# Mutations at the interface of a nanobody and a HutD/Ves family protein

The site on this HutD/Ves family protein from Burkholderia contaminans consists of short strand segments and a loop, where acidic side chains and exposed backbone lie beside a small nonpolar patch. A binder has to cover the patch while supplying partners for the polar groups it shields from water. All structures and binding effects described here are computed, and none is measured.

Target sequence: MSPTLIRSTTLVASPWKNGGGITREVASRENAWRVSIADIDRDGPFSRFDGIDRLLMVFDGTGMTLGDAGVLGKFDVARFPGEAPVTAHLADGPVRVFNLMTYRGAARASVDIVRAPGCWAVAADTALLLCAQGSVKVQAGPTFIALTPLDTLRIDKANPVEIAIEGDGVLVCTSLDTEADS

Starting nanobody: QVQLQESGGGLVQAGDSLRLSCAASGRTFSTYFMGWFRQAPGKEREFVAGISLSGGLTHYADFVKGRFTISRDNVKNTVYLQMNSLKPEDTAVYYCAASSNVRSWLGLESYDYWGQGTQVTVSS

The two are predicted to dock like this:
């Protein structure tokens, strides 16, 4: 396995053209998947993305409504196709969201919320452990690392690995695999 | 789709040792995280110890650390809880639990399968 630490201070903030939010890309794989964090400050429509499946999770703030899908509170997940016309309506003030995009047919992903103390077993081309809340200490094989909010530990070629997660924080743990043509 | 059966409980005196066993039947024991929980009368079920698929990672509740040891035998499809230096406050029904994915050691919702429990009673 190949661990890489992505500190929150290295994430590039990309303001939205309409001024309604900021996106920070955490990691991506060309033509397969993209993981980002967004701060959403105002109601508004989401961009449409042909051929993309989306998973969106609120992990800070009081929540929001996405179209007719009901209210998403903290750590609630919505899954929807990128082609869907989706408008966000904030419940009370800004929200911070985890955004996972996969190209349909090119990648598959799963997401788990791990609350310290916990354990996560993963076998994947890429695993991302994003600290959403609090502080954690992660042990993955010989790797020992502390994470605070918006830090991510990336593990490539997890074949497999059992990961100890200590402390009192919350991680959003994503496994990502590139689909091979059969 | 795993069935769990605890054994080894009983009545002992304070300071004694006791070893609990949990036999698993059904599919692929080695693919499950295993945990021990306990429930005293009038109290909520609480985490005691947990062990990863391979047995390489373990976690213990603060109140039992140093006295109890969790282990597993993936050939015999059994998880164990060795309990030393038992105290009257350890009196409870002890439950074995299994999960294909542990999101929190302490959370009951992380575990999909449960045994029926075995009574441990520690007298003064």
């Amino acid at each position: 396995m190949s661990p890489t630490l992505i500190r929150s201070t290295t994430l590039v903030a990309s303001p939205w053209k309409n001024g309604g939010g900021i996106t920070r890309e955490v990691a991506s794989r060309e033509n397969a998947w993209r993981v980002s964090i967004a701060d959403i400050d105002r109601d508004g429509p989401f961009s449409r993305f042909d051929g993309i499946d989306r998973l969106l999770m609120v992990f800070d703030g009081t929540g929001m409504t996405l179209g007719d899908a009901g209210v998403l509170g903290k750590f609630d997940v919505a899954r929807f196709p990128g082609e869907a016309p989706v408008t966000a309506h904030l419940a009370d003030g800004p929200v911070r969201v985890f955004n996972l995009m996969t190209y349909r047919g090119a990648a598959r992903a799963s997401v788990d919320i791990v609350r310290a103390p916990g354990c996560w077993a993963v076998a994947a081309d890429t695993a991302l452990l994003l600290c959403a809340q609090g502080s954690v200490k992660v042990q993955a094989g010989p790797t020992f690392i502390a994470l605070t909010p918006l830090d991510t530990l990336r593990i490539d070629k997890a074949n497999p690995v059992e990961i100890a997660i200590e402390g009192d924080g919350v991680l959003v743990c994503t496994s990502l695999d590139t689909e091979a043509d059969s | 789709q795993v069935q769990l059966q605890e054994s080894g409980g009983g009545l002992v005196q304070a300071g004694d040792s006791l070893r609990l066993s949990c036999a698993a039947s059904g599919r692929t024991f080695s693919t499950y995280f295993m945990g021990w929980f306990r429930q005293a009368p009038g109290k909520e079920r609480e985490f005691v110890a947990g062990i990863s698929l391979s047995g390489g990672l373990t976690h213990y509740a603060d109140f039992v650390k140093g006295r109890f040891t969790i282990s597993r035998d993936n050939v015999k499809n059994t998880v164990y809880l060795q309990m030393n230096s038992l105290k009257p406050e350890d009196t409870a029904v002890y439950y074995c639990a299994a999960s294909s994915n542990v999101r929190s050691w302490l959370g009951l919702e992380s575990y999909d399968y449960w045994g029926q429990g075995t009574q441990v009673t520690v007298s003064s």

Numbering is sequential along each chain, with no antibody scheme applied. In the starting model, the binder's CDR1 rests on target Cys119 and Ala121, CDR2 gathers around Glu162, and CDR3 runs along Arg115 to Cys119 and reaches Asp112. Each trial mutates the nanobody from the baseline, the best design so far.

Trial 1. F33L, S54A and R103Q alter a ring resting on target Cys119 and Ala121, a serine hydrogen-bonded to Glu162, and an arginine whose backbone pairs with Arg115. The variant is a far poorer predicted binder, with no reliable placement on the target. Loss of the ring or the serine hydroxyl may contribute, but the effects cannot be separated.

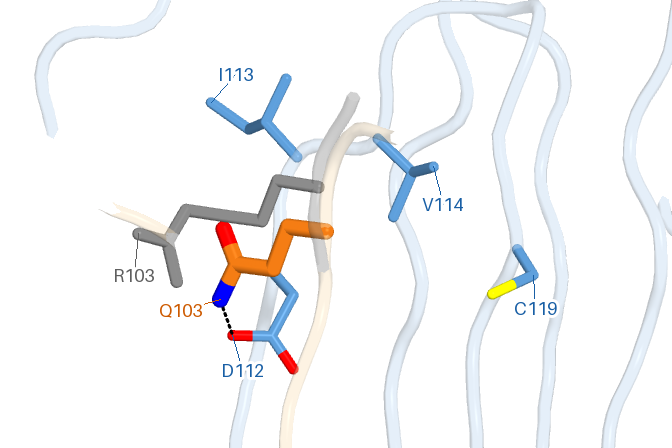
R103Q near target Asp112, Val114 and Cys119, with the old side chain in gray, the new one in orange and target residues in blue. Each close-up shows one of several predicted models, with close polar atoms joined by dashes; the text counts only contacts that most of the models share.

Trial 2. L53A shortens a residue whose backbone bonds to target Glu162, S104P replaces one that grazes Arg115, Pro117 and Gly118, and L108V changes one without steady contact. Predicted affinity decreases sharply, and the binding position is uncertain. Proline removes a backbone NH and restricts the loop, which could disturb the backbone pairing on either side of binder position 104.

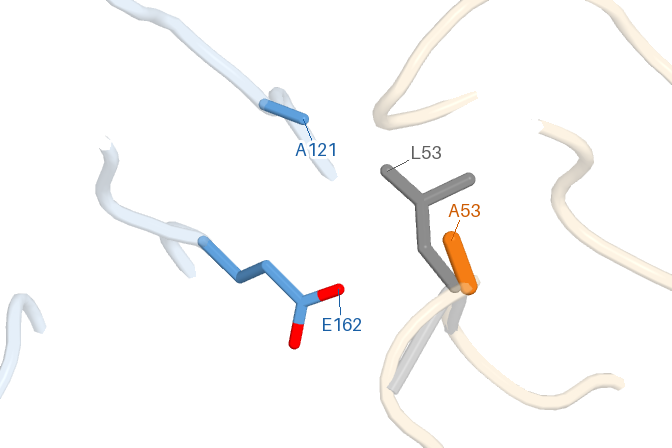
L53A near target Ala121 and Glu162, with the variant overlaid on the earlier pose.

Trial 3. F33Y, L57F and V102F enlarge side chains that respectively lie against target Cys119 and Ala121, cover Glu162 to Ala164, and brush Cys119 and Trp120. The modelled interface deteriorates severely, leaving no dependable pose. The combined bulk may be more than this surface accommodates.

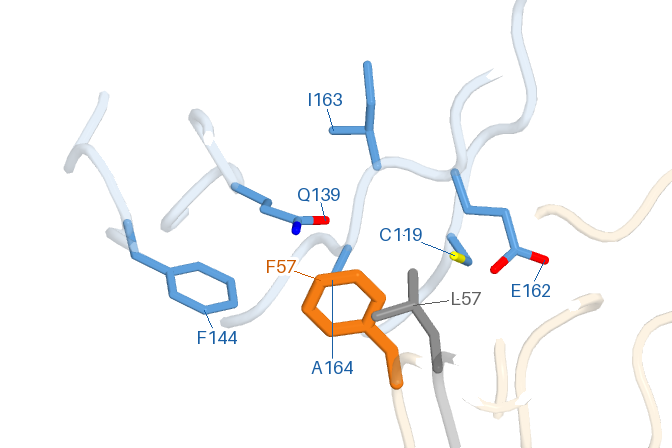
L57F near target Gln139, Glu162, Ile163 and Ala164.

Trial 4. N101M, R103L and W105L replace the asparagine bonded to target Asp112, the arginine paired with Arg115, and a tryptophan that covers Pro117 to Cys119 and pairs with the Pro117 backbone. The result is a much poorer predicted binder that cannot be placed with confidence. Methionine offers the carboxylate no comparable hydrogen bond, and leucine has less surface than tryptophan, so either loss could matter.

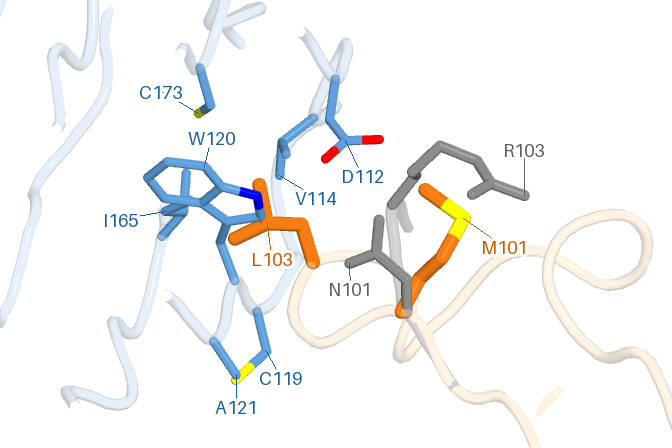
R103L and N101M near target Asp112, Val114 and Cys119, superimposed on the earlier pose.

Trial 5. L53I, V102A and R103K affect the backbone bond to target Glu162, a light contact with Cys119 and Trp120, and the pairing with Arg115. Predicted affinity increases, and all three mutations enter the baseline. Binder Ile53 and Ala102 keep their predecessors' contacts, while Lys103 trades the Arg115 pairing for packing against Asp112 and Val114 and a salt bridge to Asp112. That charge pair is a plausible source of the gain, although it is not tested alone.

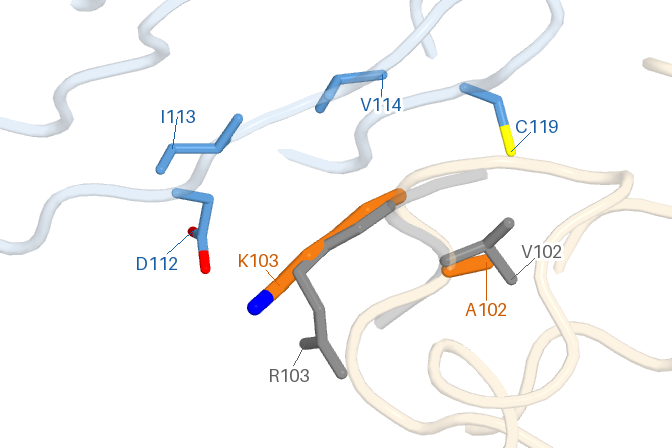
R103K and V102A near target Asp112, Val114 and Cys119.

Trial 6. F33Y adds a hydroxyl to the ring on target Cys119 and Ala121, I53L restores leucine at the backbone bond to Glu162, and H59G removes a side chain lying on Pro117. The variant is a far poorer predicted binder, and its pose is unresolved. Leucine is tolerated in the starting design, so suspicion falls mainly on the tyrosine or the uncovered proline.

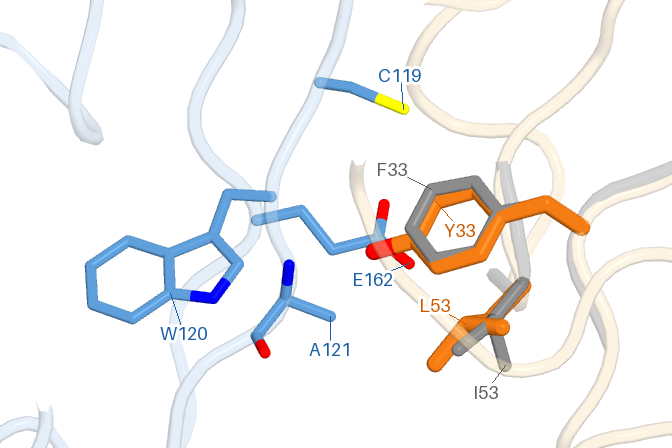
F33Y and I53L near target Cys119, Ala121 and Glu162, shown on the earlier pose.

Trial 7. S54Y and A102Y put large rings in place of a serine bonded to target Glu162 and an alanine skimming Cys119 and Trp120. The modelled interface deteriorates greatly, and no arrangement is convincing. Both positions may need small residues, as the earlier phenylalanine at binder position 102 also suggests.

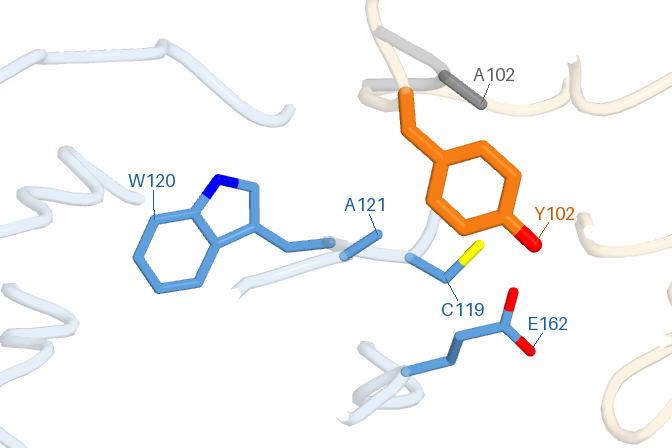
A102Y near target Cys119, Trp120 and Ala121.

Trial 8. F33W enlarges the ring on target Cys119 and Ala121, I53V shortens the residue bonded to Glu162, and G56D adds an acid where glycine only grazes Glu162. Predicted affinity decreases. Binder Trp33 keeps the same partners, Val53 loses the backbone bond, and Asp56 remains marginal. Repulsion between Asp56 and the target glutamate is one possible cause.

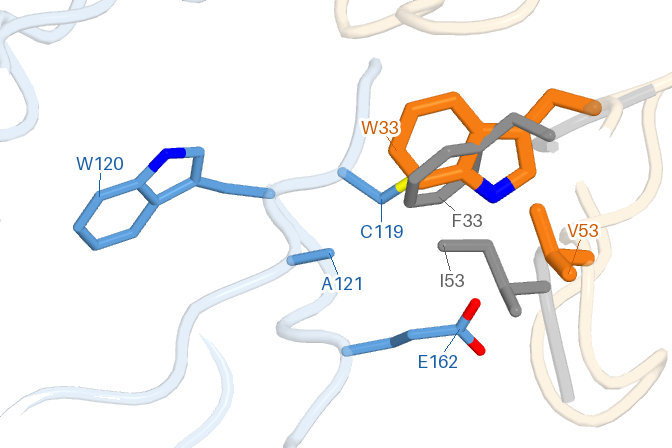
F33W and I53V near target Cys119, Ala121 and Glu162.

Trial 9. S52Y, I53R and S54E replace three consecutive residues that hydrogen-bond to target Glu162. A large decrease in predicted affinity follows, with no trustworthy pose. The likely problem is that two compact hydroxyl donors give way to a bulky ring and a like charge.

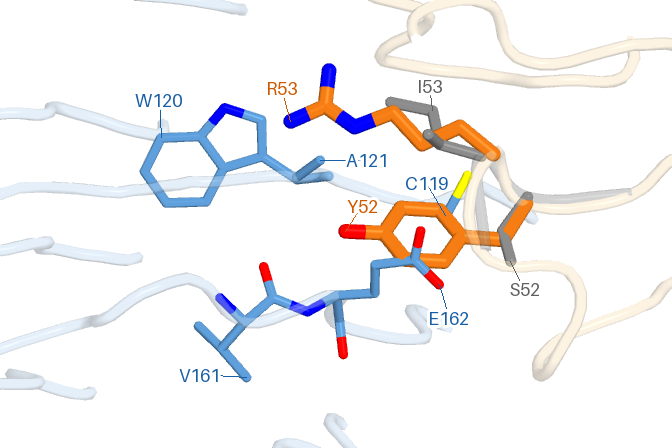
S52Y and I53R near target Trp120, Ala121 and Glu162, laid over the earlier pose.

Trial 10. F33W enlarges the ring against target Cys119 and Ala121, and S104N replaces a serine that, in this baseline, rests on Arg115 and bonds to its backbone. This is a much poorer predicted binder, with an uncertain position on the target. Binder Trp33 is compatible with a defined pose in trial 8, which tentatively implicates the asparagine as a poor fit against the target backbone.

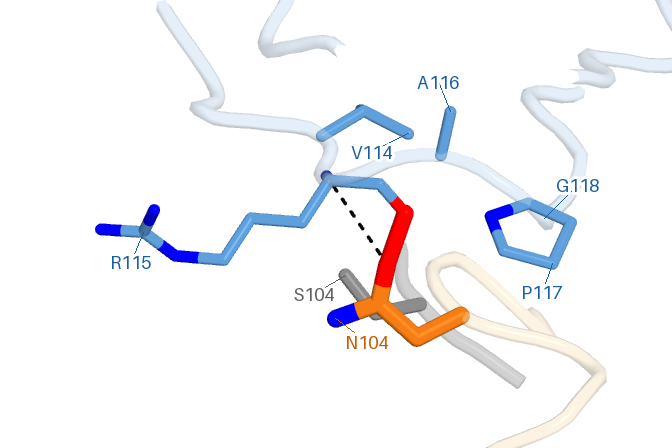
S104N near target Arg115, Pro117 and Gly118.

Trial 11. L57M and H59Q substitute flexible side chains for the leucine over target Glu162 to Ala164 and the histidine on Pro117. The modelled interface deteriorates sharply and yields no reliable geometry. Together with trial 6, this suggests that the target proline favors a ring, though the methionine may also be responsible.

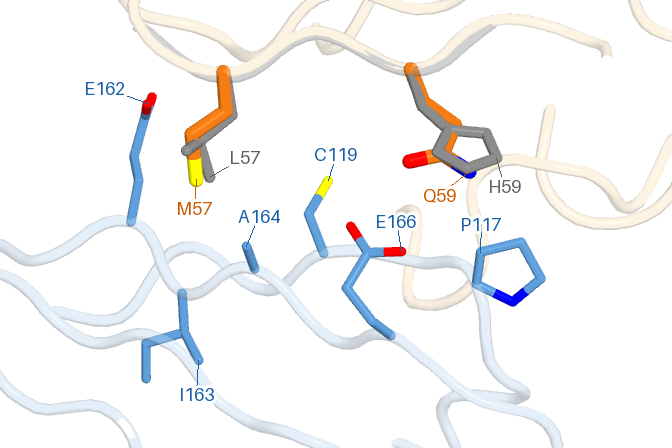
L57M and H59Q near target Pro117, Glu162 and Ala164, overlaid on the earlier pose.

Trial 12. I53P changes the residue whose backbone bonds to target Glu162, and G56R adds a cation where glycine hardly reaches that glutamate. The variant is a better predicted binder and becomes the baseline. Both new residues meet Glu162 only lightly, so the backbone bond at position 53 appears dispensable. Elsewhere, binder Phe33 gains contact with target Trp120, and binder Leu57 with Cys119. Direct contacts of the mutated residues do not explain the gain; a stiffer loop or longer-range charge attraction might.

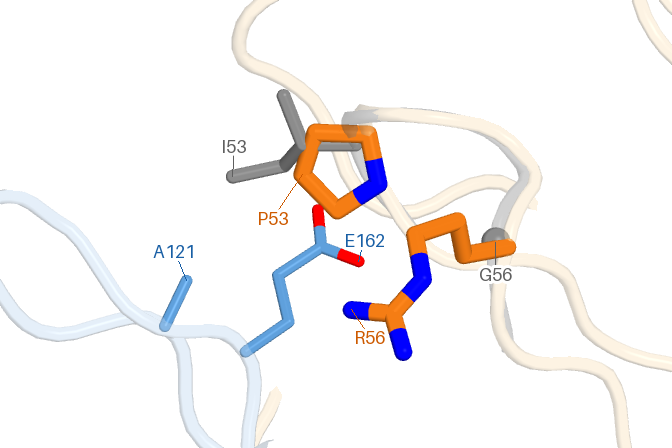
I53P and G56R near target Ala121 and Glu162.

Trial 13. S52R replaces a serine bonded to target Glu162, and N101T an asparagine that now only brushes Asp112. Predicted affinity decreases steeply, and the complex is poorly defined. Arginine complements the glutamate's charge but may, like tyrosine, be too large for binder position 52.

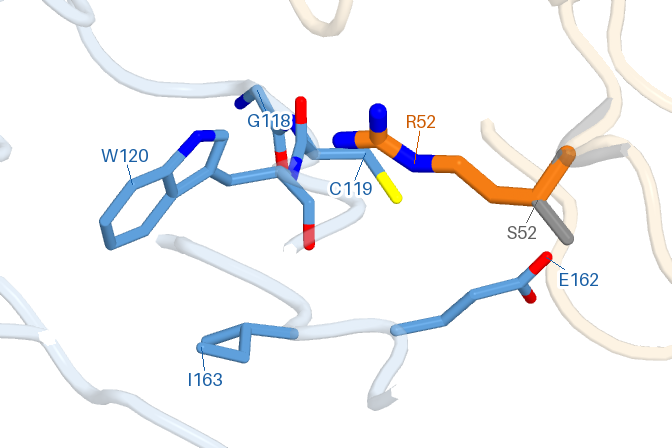
S52R near target Cys119, Trp120 and Glu162, superimposed on the earlier pose.

Trial 14. H59F changes the ring on target Pro117, and N101R the asparagine at the edge of Asp112. K103I replaces the lysine that forms the Asp112 salt bridge, touches Val114 and now pairs with the Cys119 backbone. The modelled interface improves greatly, and all three mutations are carried forward. Binder Arg101 takes over the salt bridge and adds a backbone bond to target Ala121. Binder Ile103 keeps the Cys119 pairing and packs against that residue, which binder Leu57 releases, while Phe59 stays on Pro117. Moving the charge plausibly frees position 103 for nonpolar packing; the leucine tried there in trial 4 had no accompanying cation at 101. Individual contributions remain unresolved.

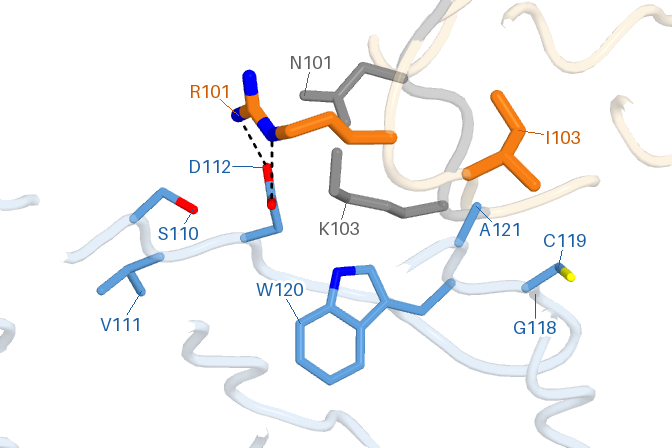
K103I and N101R near target Asp112, Cys119 and Ala121.

Trial 15. L57Y, F59Y and R101K alter the leucine on target Glu162 and Ala164, the ring on Pro117, and the arginine linking Asp112 and Ala121. Predicted affinity is essentially unchanged, and the baseline stands. Binder Tyr57 additionally reaches target Gln139 and Tyr59 retains Pro117, but Lys101 loses both the salt bridge and the backbone bond. The added packing may offset those losses.

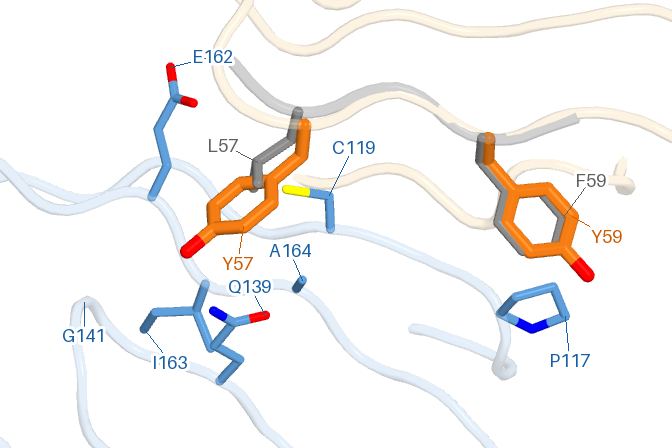
L57Y and F59Y near target Pro117, Gln139, Glu162 and Ala164.

The best design is that of trial 14, which carries L53P, G56R, H59F, N101R, V102A and R103I relative to the start. It is a far better predicted binder, and its interface is modelled with confidence.

Final nanobody: QVQLQESGGGLVQAGDSLRLSCAASGRTFSTYFMGWFRQAPGKEREFVAGISPSGRLTFYADFVKGRFTISRDNVKNTVYLQMNSLKPEDTAVYYCAASSRAISWLGLESYDYWGQGTQVTVSS

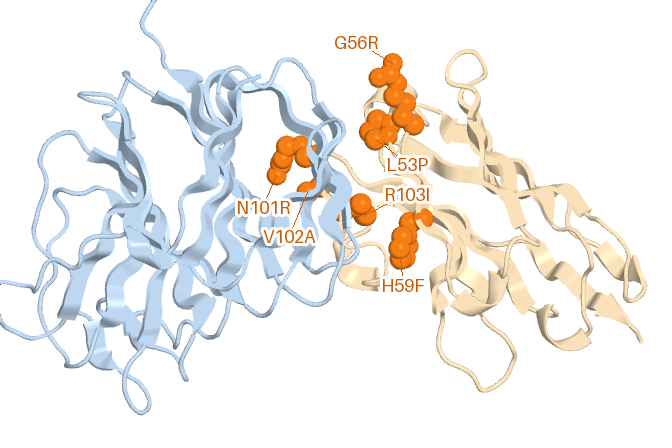
The final complex, with the target in pale blue, the binder in pale orange and the side chains that differ from the start as orange spheres.

The predictions favor a binder that satisfies both target acids while covering the surface from Pro117 to Ala121, although every inference rests on combined mutations. Target Asp112 is best served by arginine at binder position 101, and Glu162 by the small hydroxyls of Ser52 and Ser54, with Pro53 and Arg56 nearby. Binder Ile103, Ser104 and Trp105 hydrogen-bond to the backbone of target Cys119, Arg115 and Pro117, respectively. Nonpolar cover comes from binder Phe33 on target Cys119 to Ala121, Leu57 (or possibly tyrosine) on Ala164, and an aromatic ring at 59 that joins Trp105 and Leu106 on Pro117. The models argue against bulk at binder positions 52, 54 and 102, acids near target Glu162, loss of the ring at 59, and replacement of Phe33, Ser104 or Trp105.